Designing a minibinder against a Marinobacterium carrier domain

The surface this binder covered was a mostly helical patch on a carrier domain-containing protein from Marinobacterium. Aromatic and small hydrophobic side chains filled its middle, with a serine, an arginine and several acidic residues around the rim.

Target sequence: MNETAKNSEQILAILKRELGNIAPEADLDALEPSLDVREELDIDSFDFVRYIAAVCETLETDVPEQDYIEFSTLERAQRYLLR

Starting binder, 94 residues: SEEERLRRIREALEKRLQELLDIAQRTVEEVEEEGKAEKAKEEAEKLKKQITKGRKYIEELKKSGQSSKQQVSYLKFLVKEVIAQIERLKEAAA

Co-folded model of the target and the binder:
């Protein structure tokens, strides 16, 4: 199995898990990775920060404020975290 | 020290967020007193939610084990978001 593809799957799973913790009623399997999570799940700015913070804690990484836009979709956040 | 510098910045941003939430509250009240609440209903509801969640966030932040660097990042984003929503409400009520 490709190491990059395996890490990509692991990161996506973490993103979905943490987003689901913020939006427990959401159907994350139905969420297309290219769609804006804030619009699709109707999450506000404070919930969005809680999502990013939980992902950062899980992955033991820092994301500067200027990069929060990358978390607007699952696929952008996944790509950002793989870099 | 870098940690002490970041703590001072975090405290300043936290105070700024508190001030902005108070401004947001007065802005909502002014829109309501001027009879403009229906005209700006969506934006007023969004700002009311931010005020409630923002005050809760500040209370929880005092108990947090997060680093000052992380908190500065979160607060910078939240300050900008609250400012933008205040402006959106004012524009909608104009």
């Amino acid at each position: 199995m490709n190491e990059t593809a395996k890490n990509s799957e692991q990161i996506l799973a973490i993103l979905k898990r943490e987003l689901g913790n913020i939006a427990p009623e959401a159907d994350l399997d139905a969420l297309e990775p290219s769609l804006d999570v804030r619009e699709e799940l109707d999450i506000d700015s404070f919930d969005f920060v809680r999502y990013i913070a939980a992902v950062c804690e899980t992955l033991e990484t820092d994301v500067p404020e200027q990069d929060y836009i990358e978390f607007s979709t699952l696929e952008r956040a996944q790509r950002y975290l793989l870099r | 020290s870098e940690e002490e510098r970041l703590r001072r910045i975090r405290e300043a941003l936290e105070k700024r967020l508190q001030e902005l939430l108070d401004i947001a509250q007065r802005t909502v009240e002014e829109v309501e007193e001027e009879g403009k609440a229906e005209k700006a209903k969506e934006e007023a509801e969004k700002l009311k939610k931010q005020i409630t969640k923002g005050r809760k966030y500040i209370e929880e932040l005092k108990k947090s084990g997060q680093s000052s660097k992380q908190q500065v990042s979160y607060l910078k984003f939240l300050v900008k978001e609250v400012i933008a929503q205040i402006e959106r409400l004012k524009e909608a009520a104009a």

The binder met the patch with its second and third helices. From helix 2, Gln50, Lys53 and Tyr57 gathered around the target's Phe46. From helix 3, Tyr74, Phe77 and Leu78 lay against the target's Val49 and its neighbours, while Ser73, Lys80 and Glu81 made polar contacts.

Nothing here was measured: the structures were predicted, and each outcome came from comparing the modelled interfaces. In each round, a script applied mutations to the current lead, the best design up to that point.

Round 1. Ser73Asp + Arg88Lys left predicted binding about level. On helix 3, Ser73 had hydrogen-bonded to the target's Tyr68 and to the backbone of Val63 and Glu65. Aspartate kept only the Glu65 backbone bond but rested against Pro64 and Glu65, and the binder's Gln70 picked up the target's Asp62. Position 88 had no lasting contact in either form. The exchanges may have cancelled out, and the starting design remained the lead.

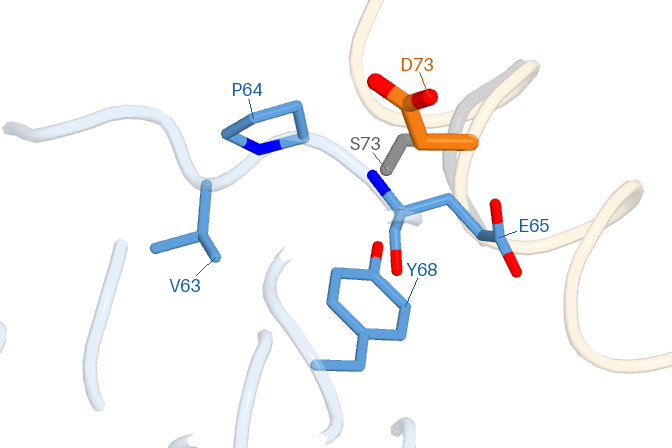
Ser73Asp beside the target's Val63, Pro64, Glu65 and Tyr68, with the old side chain in gray, the new one in orange and target residues in blue. Here and below, any dashes link polar atoms that lie close in one sampled model; the text counts only contacts that most of the models share.

Round 2. Lys53Glu + Phe77Tyr was predicted to bind far more weakly, and the variant could not be placed reliably. Lys53 had formed salt bridges with the target's Asp44 and Asp47, which a glutamate would be expected to repel. Phe77 had sat against Ser45, Phe48, Val49 and Tyr68, a largely nonpolar site that may have had no room for a hydroxyl. Either mutation could have been responsible.

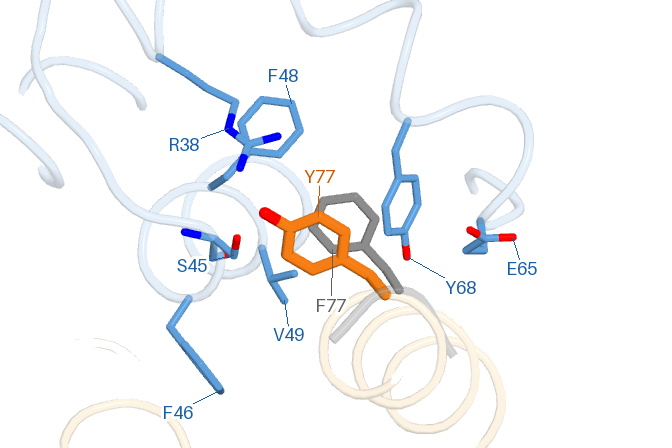
Phe77Tyr, overlaid on the earlier design's pose, near the target's Phe48, Val49 and Tyr68.

Round 3. Gly54Ser + Phe77Val + Lys80Asn brought a large predicted loss, again without a trustworthy binding mode. Valine would fill much less space than the Phe77 ring, and neutral asparagine could not replace the salt bridge from Lys80 to the target's Glu65. Gly54, on helix 2, had only grazed the target's Phe46.

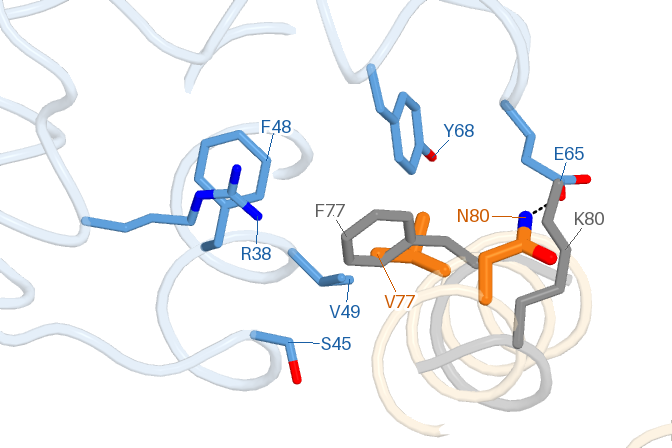
Phe77Val + Lys80Asn with the target's Phe48, Val49, Glu65 and Tyr68.

Round 4. With Phe77His + Leu78Val, computed binding went down sharply. Histidine still reached the target's Val49 and Tyr68 and hydrogen-bonded to Glu65, but lost Ser45 and Phe48. The shorter Val78 also let go of Ser45, and the binder's Glu81 lost its hydrogen bond to that serine. A new polar contact apparently could not make up for looser packing.

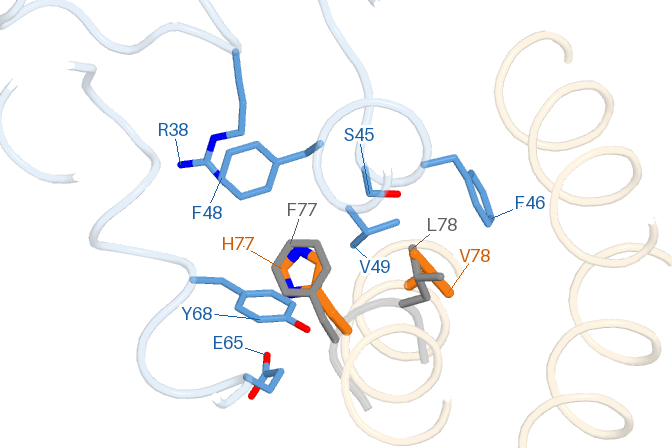
Phe77His + Leu78Val facing the target's Ser45, Phe46, Phe48, Val49, Glu65 and Tyr68.

Round 5. Gln50Leu + Lys53Tyr + Tyr57Leu made the modelled interface deteriorate badly, leaving the binder's position uncertain. All three original residues had touched the target's Phe46 from helix 2. Greasy replacements might seem to suit a phenylalanine, but this one sits between Asp44 and Asp47, and removing the lysine that paired with them was plausibly costly.

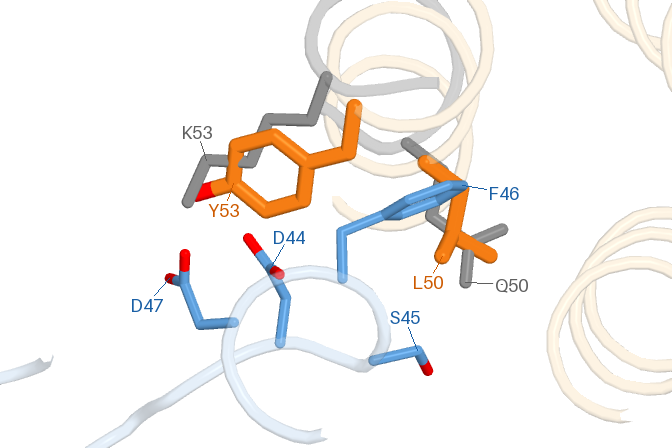
Gln50Leu and Lys53Tyr, superimposed on the earlier pose, by the target's Asp44, Phe46 and Asp47.

Round 6. Ser73Asp + Ala92Leu was predicted to bind more tightly, and both mutations were carried forward in a new lead. Asp73 made the same trade as in round 1, and the binder's Gln70 again met the target's Asp62. This time Gln50 also reached the target's Asp44, and Gln85 hydrogen-bonded to Ser45. Leu92 stayed clear of the target, though leucine may have steadied the end of helix 3. Given round 1, the aspartate could not take the credit alone.

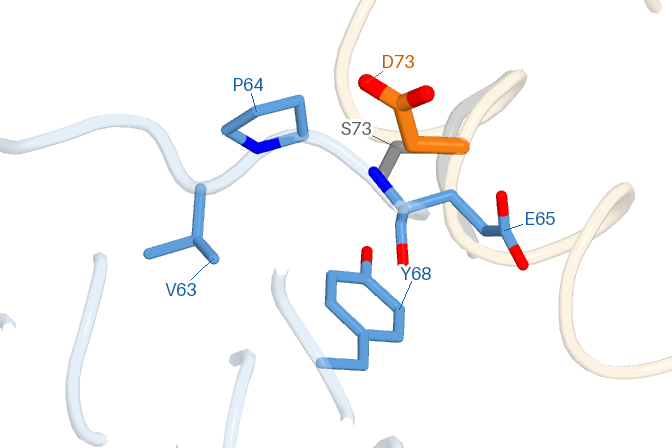
Ser73Asp alongside the target's Val63, Pro64, Glu65 and Tyr68.

Round 7. Gln70Phe + Phe77Leu + Val82Phe was predicted to weaken binding greatly, and no dependable pose emerged. Gln70 had hydrogen-bonded to the backbone of the target's Val63, which a phenylalanine side chain cannot do. Leucine removed the ring lying against Phe48, Val49 and Tyr68, while a new ring at 82 may have crowded Phe46, where valine had fitted.

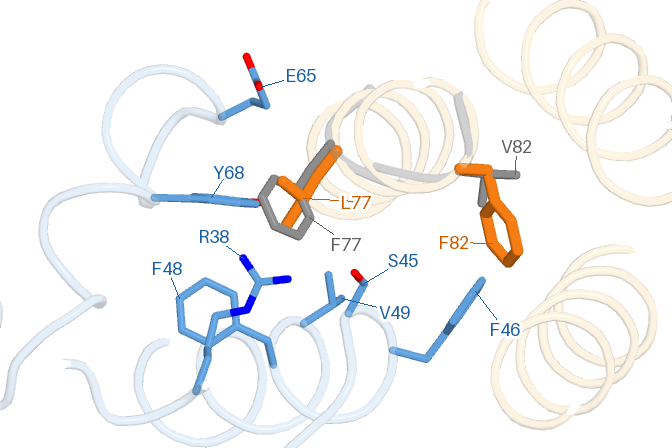
Phe77Leu + Val82Phe, placed on the earlier pose, with the target's Phe46, Phe48, Val49 and Tyr68.

Round 8. Gly54Ala + Tyr74Phe + Lys80Glu produced a steep predicted loss. Ala54 skimmed the target's Phe46 as glycine had, and Phe74 kept the tyrosine's contacts with Val49, Ala53 and Tyr68. The likeliest cause was Glu80, which turned a salt bridge with the target's Glu65 into a meeting of negative charges. The binder's Gln50 also came away from Asp44 and Phe46, and Gln70 from Asp62.

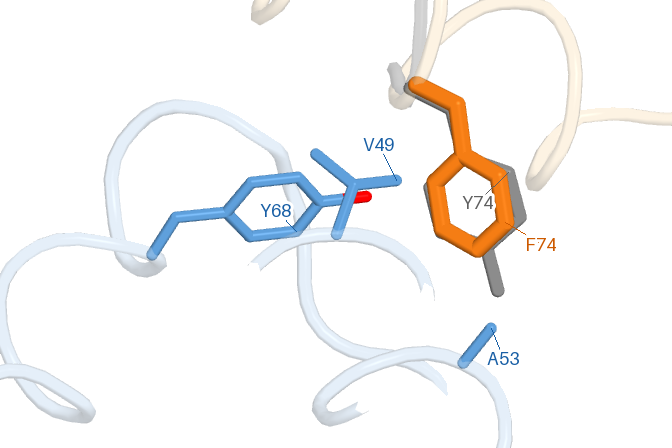
Tyr74Phe next to the target's Val49, Ala53 and Tyr68.

Round 9. Under Glu60Arg + Phe77Tyr, computed binding fell a long way, and the docking became unreliable. Glu60, on helix 2, had made no lasting contact with the target, so suspicion fell on the hydroxyl added at 77, beside Phe48, Val49 and Tyr68. That reading agreed with round 2, although an indirect effect of the arginine could not be excluded.

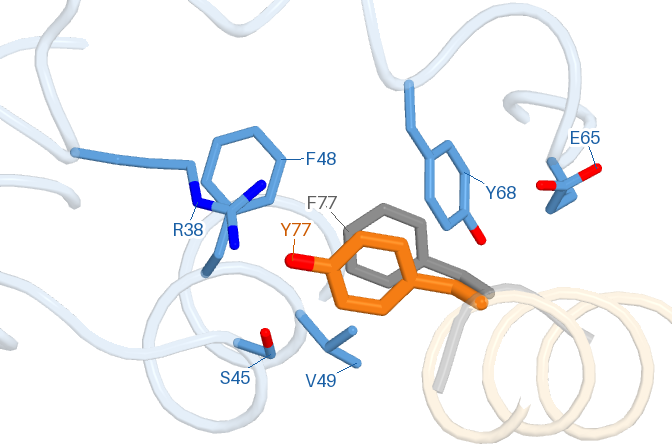
Phe77Tyr, mapped onto the earlier pose, among the target's Ser45, Phe48, Val49 and Tyr68.

Round 10. Lys15Ala + Ser68Leu + Tyr74Gln gave a predicted gain, and all three entered the lead. The contacts did not explain it. Gln74 kept the target's Val49 but gave up Ala53 and Tyr68, and the binder's Gln70 loosened from Asp62. Binder positions 15 and 68, on helices 1 and 3, had no steady contact before or after. Alanine and leucine both favor helices, so the benefit may have come partly through the binder's own fold.

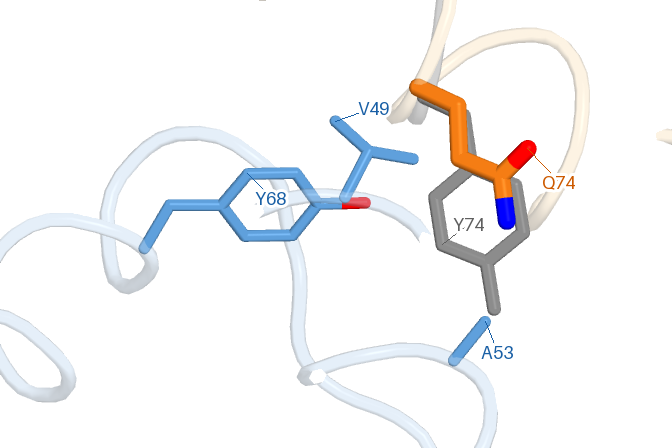
Tyr74Gln opposite the target's Val49, Ala53 and Tyr68.

Round 11. Lys53Trp + Gln74Phe + Glu81Trp was predicted to bind much more weakly, with no convincing placement on the target. The tryptophans removed charges that had paired with the target: Lys53 with Asp44 and Asp47, and Glu81 with Arg38. Along with a ring at 74, beside Val49, they also added bulk that the interface may have been unable to hold.

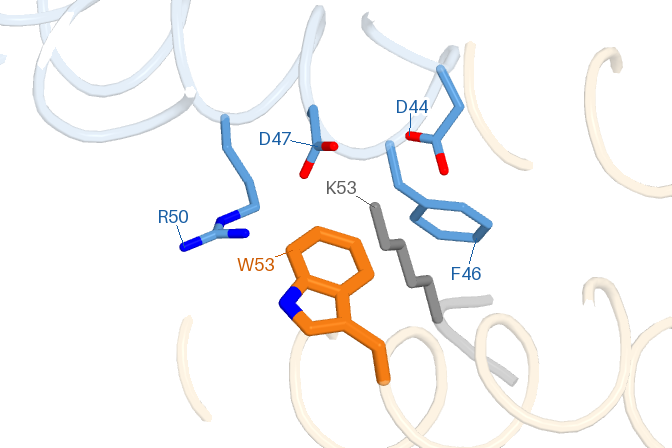
Lys53Trp near the target's Asp44, Phe46, Asp47 and Arg50.

Round 12. With Asp73Ala + Gln74Met, the modelled interface deteriorated. Ala73 touched the target's Glu65 and Tyr68 but lost Pro64 and the hydrogen bond to the Glu65 backbone. Met74 added Ala53 to its Val49 contact. Elsewhere, the binder's Tyr57 met the target's Arg50, Gln66 bonded to Glu57, and Gln70 to the Val63 backbone. The lost bond at 73 may have mattered more than these additions.

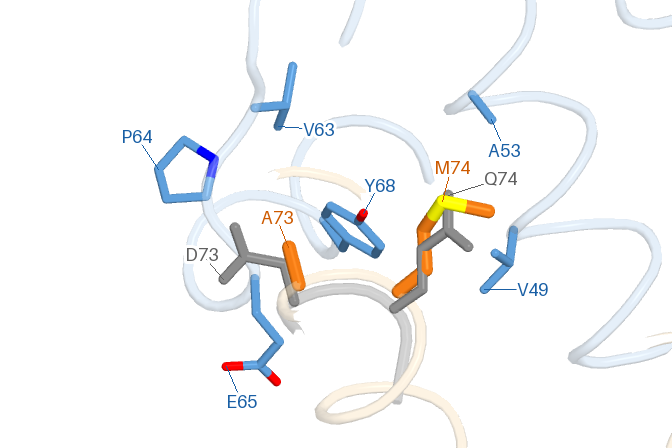
Asp73Ala + Gln74Met with the target's Val49, Ala53, Pro64, Glu65 and Tyr68.

Round 13. Gln70Glu + Phe77Leu led to a large predicted loss. Position 70 was marginal either way: glutamine had brushed the target's Thr61, Asp62 and Tyr68, and glutamate brushed only Tyr68. Leu77 held Phe48 and Tyr68 but no longer reached Val49, and the binder's Gln85 lost its bond to Ser45. Leucine seemed too small for the site, though extra negative charge near Asp62 may have contributed.

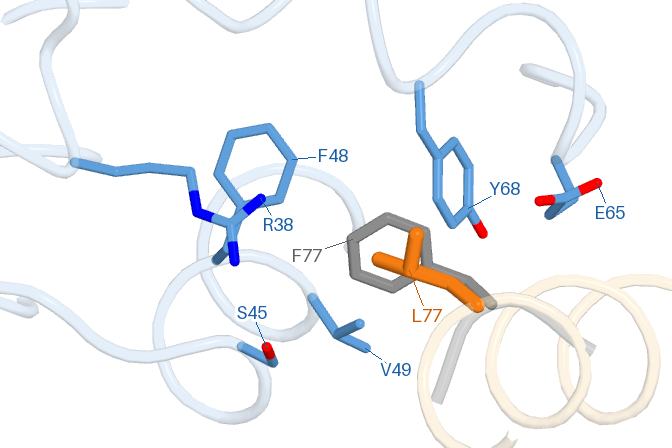
Phe77Leu against the target's Phe48, Val49 and Tyr68.

Round 14. Lys76Phe + Phe77Val + Leu78Arg sent computed binding far down, and the complex could not be modelled with confidence. Lys76 had leaned on the target's Glu65, an unpromising partner for phenylalanine. Valine again shrank position 77, and arginine put a charge where Leu78 had nestled against Ser45, Phe46 and Val49. Together they probably dismantled the hydrophobic centre.

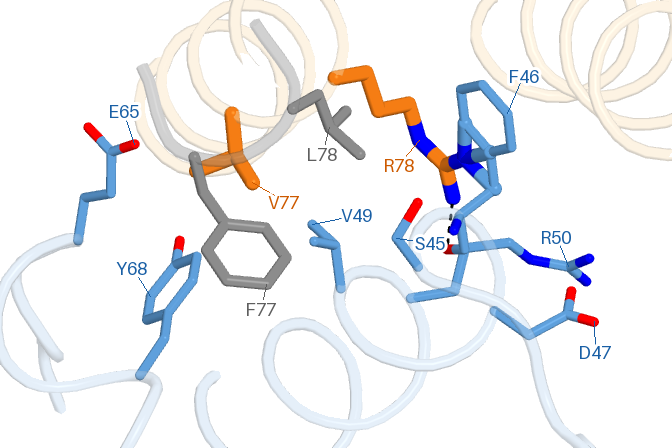
Phe77Val + Leu78Arg with the target's Ser45, Phe46, Val49 and Tyr68.

Round 15. Asp73Asn + Gln74Tyr was predicted to weaken binding substantially. Asn73 reproduced the aspartate's contacts, and Tyr74 regained the target's Ala53 and Tyr68. Farther off, however, the binder's Lys53 and Val82 both lost their packing against the target's Phe46. The ring may have tilted the binder, but its effect could not be separated from the loss of charge at 73.

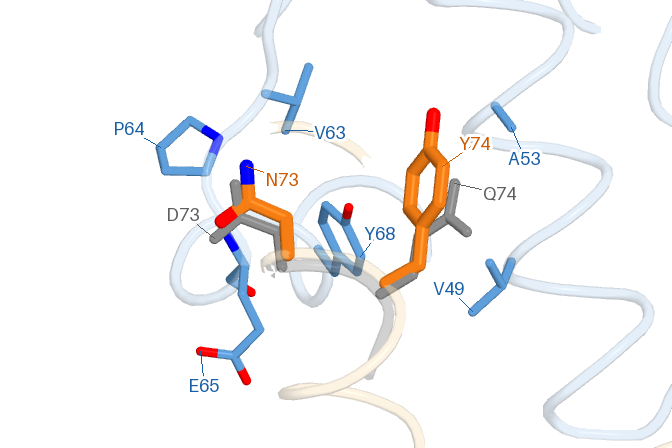
Asp73Asn + Gln74Tyr beside the target's Val49, Ala53, Pro64, Glu65 and Tyr68.

Round 16. Lys53Arg + Asp73Glu + Glu81Leu caused a marked deterioration of the modelled interface. Arg53 kept the salt bridges to the target's Asp44 and Asp47 but approached the like-charged Arg50, while Glu73 behaved much like aspartate. Leu81 forfeited the Arg38 salt bridge and the Ser45 hydrogen bond, probably the greater cost. The binder's Leu78 and Gln85 also left Ser45, and Val82 left Phe46. New packing on the target's Cys56 and Glu65 did not compensate.

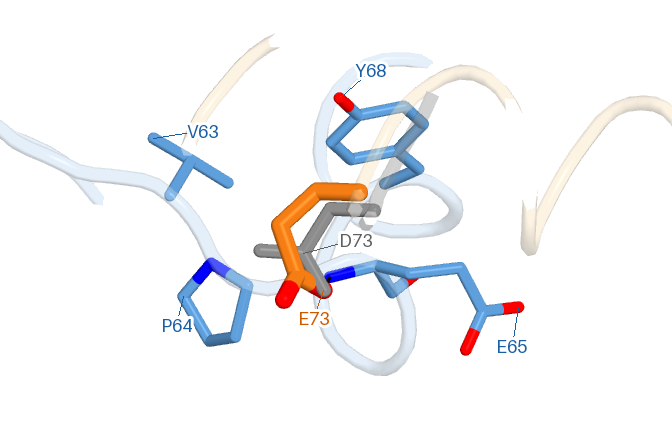
Asp73Glu by the target's Val63, Pro64, Glu65 and Tyr68.

Round 17. Tyr57Glu + Leu78Met was predicted to bind more weakly. The binder's Glu57 stayed against the target's Phe46 and also touched Arg50, but offered no aromatic face. Met78 retained Phe46 and Val49 yet missed Ser45, as valine had in round 4, suggesting that leucine's shape fitted best. Added packing between the binder's Lys80 and the target's Glu65 was not enough.

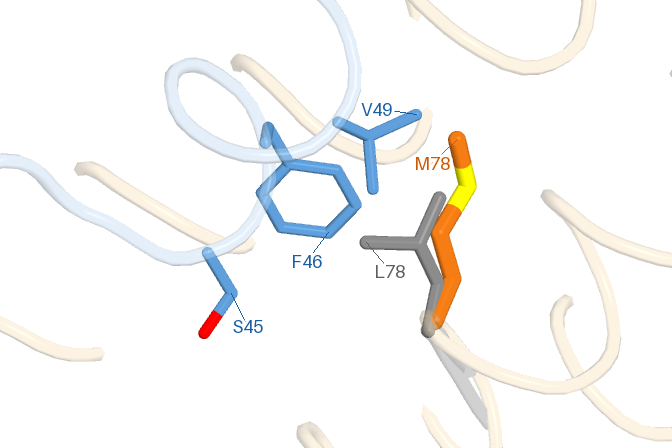
Leu78Met facing the target's Ser45, Phe46 and Val49.

Round 18. Gly54Phe + Phe77Leu + Glu81Tyr ended in a heavy predicted loss, with the binder in a shifted position. Phe54 now pressed on the target's Phe46, and Leu77 moved from Phe48 and Tyr68 toward Phe46 and Arg50, keeping Val49. Tyr81 bonded to Ser45 and touched Phe46 but lost the Arg38 salt bridge. The binder's Gln50 and Lys53 stopped packing on Asp44, and Lys53 on Phe46. The new rings may have pushed the binder out of register.

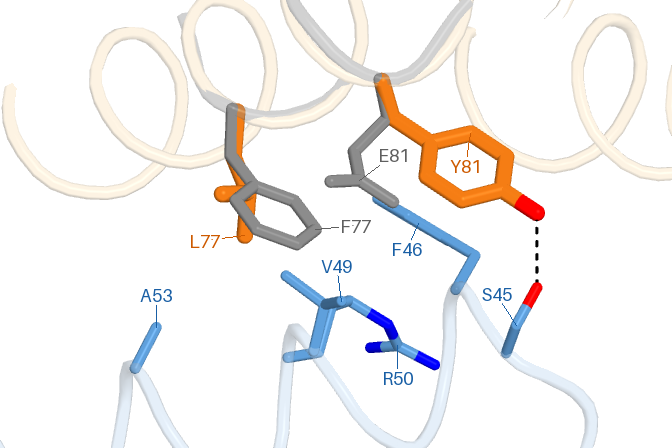
Phe77Leu + Glu81Tyr, with the old binder overlaid on the new pose, near the target's Ser45, Phe46, Val49 and Arg50.

The best design overall came from round 10 and carried Lys15Ala + Ser68Leu + Ser73Asp + Tyr74Gln + Ala92Leu. It had a confidently modelled interface and was predicted to bind far more tightly than the starting design.

Final sequence: SEEERLRRIREALEARLQELLDIAQRTVEEVEEEGKAEKAKEEAEKLKKQITKGRKYIEELKKSGQSLKQQVDQLKFLVKEVIAQIERLKELAA

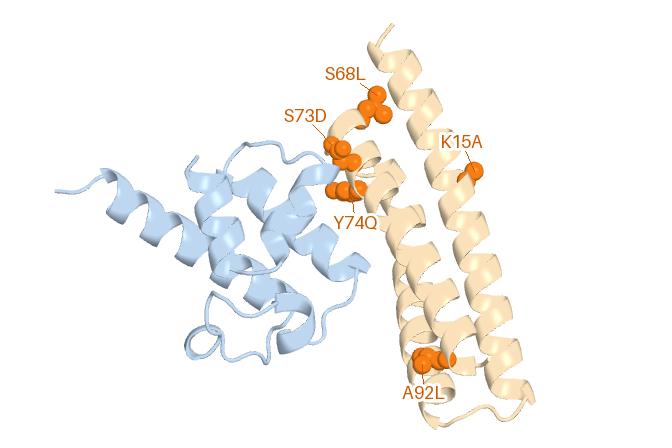
The final complex, with the target in pale blue, the binder in pale orange and side chains that differ from the start as orange spheres.

What does this target want from a binder? Mutations always came in groups, so the preferences are inferences. The predictions favor a hydrophobic centre, with phenylalanine at binder position 77 against the target's Phe48, Val49 and Tyr68, and leucine at 78 against Ser45, Phe46 and Val49. Every variant that replaced either one lost predicted binding. The binder's Gln50, Tyr57 and Val82 completed the cover over Phe46.

Around that centre, the predictions favor matched charges and hydrogen bonds: lysine at 53 for the target's Asp44 and Asp47, lysine at 80 for Glu65, glutamate at 81 for Arg38 and Ser45, and glutamine at 85 for Ser45. Near the target's Pro64 and Val49, the preferred pair was aspartate at 73, bonded to the Glu65 backbone, and glutamine at 74, even though a ring there touched more of the target.

The predictions argue against shrinking position 77 or making it polar, putting acids at 53 or 80, and trading the charged rim for bulky hydrophobic side chains. They also leave a role for positions outside the interface, since both gains included helix-favoring residues with no steady target contact.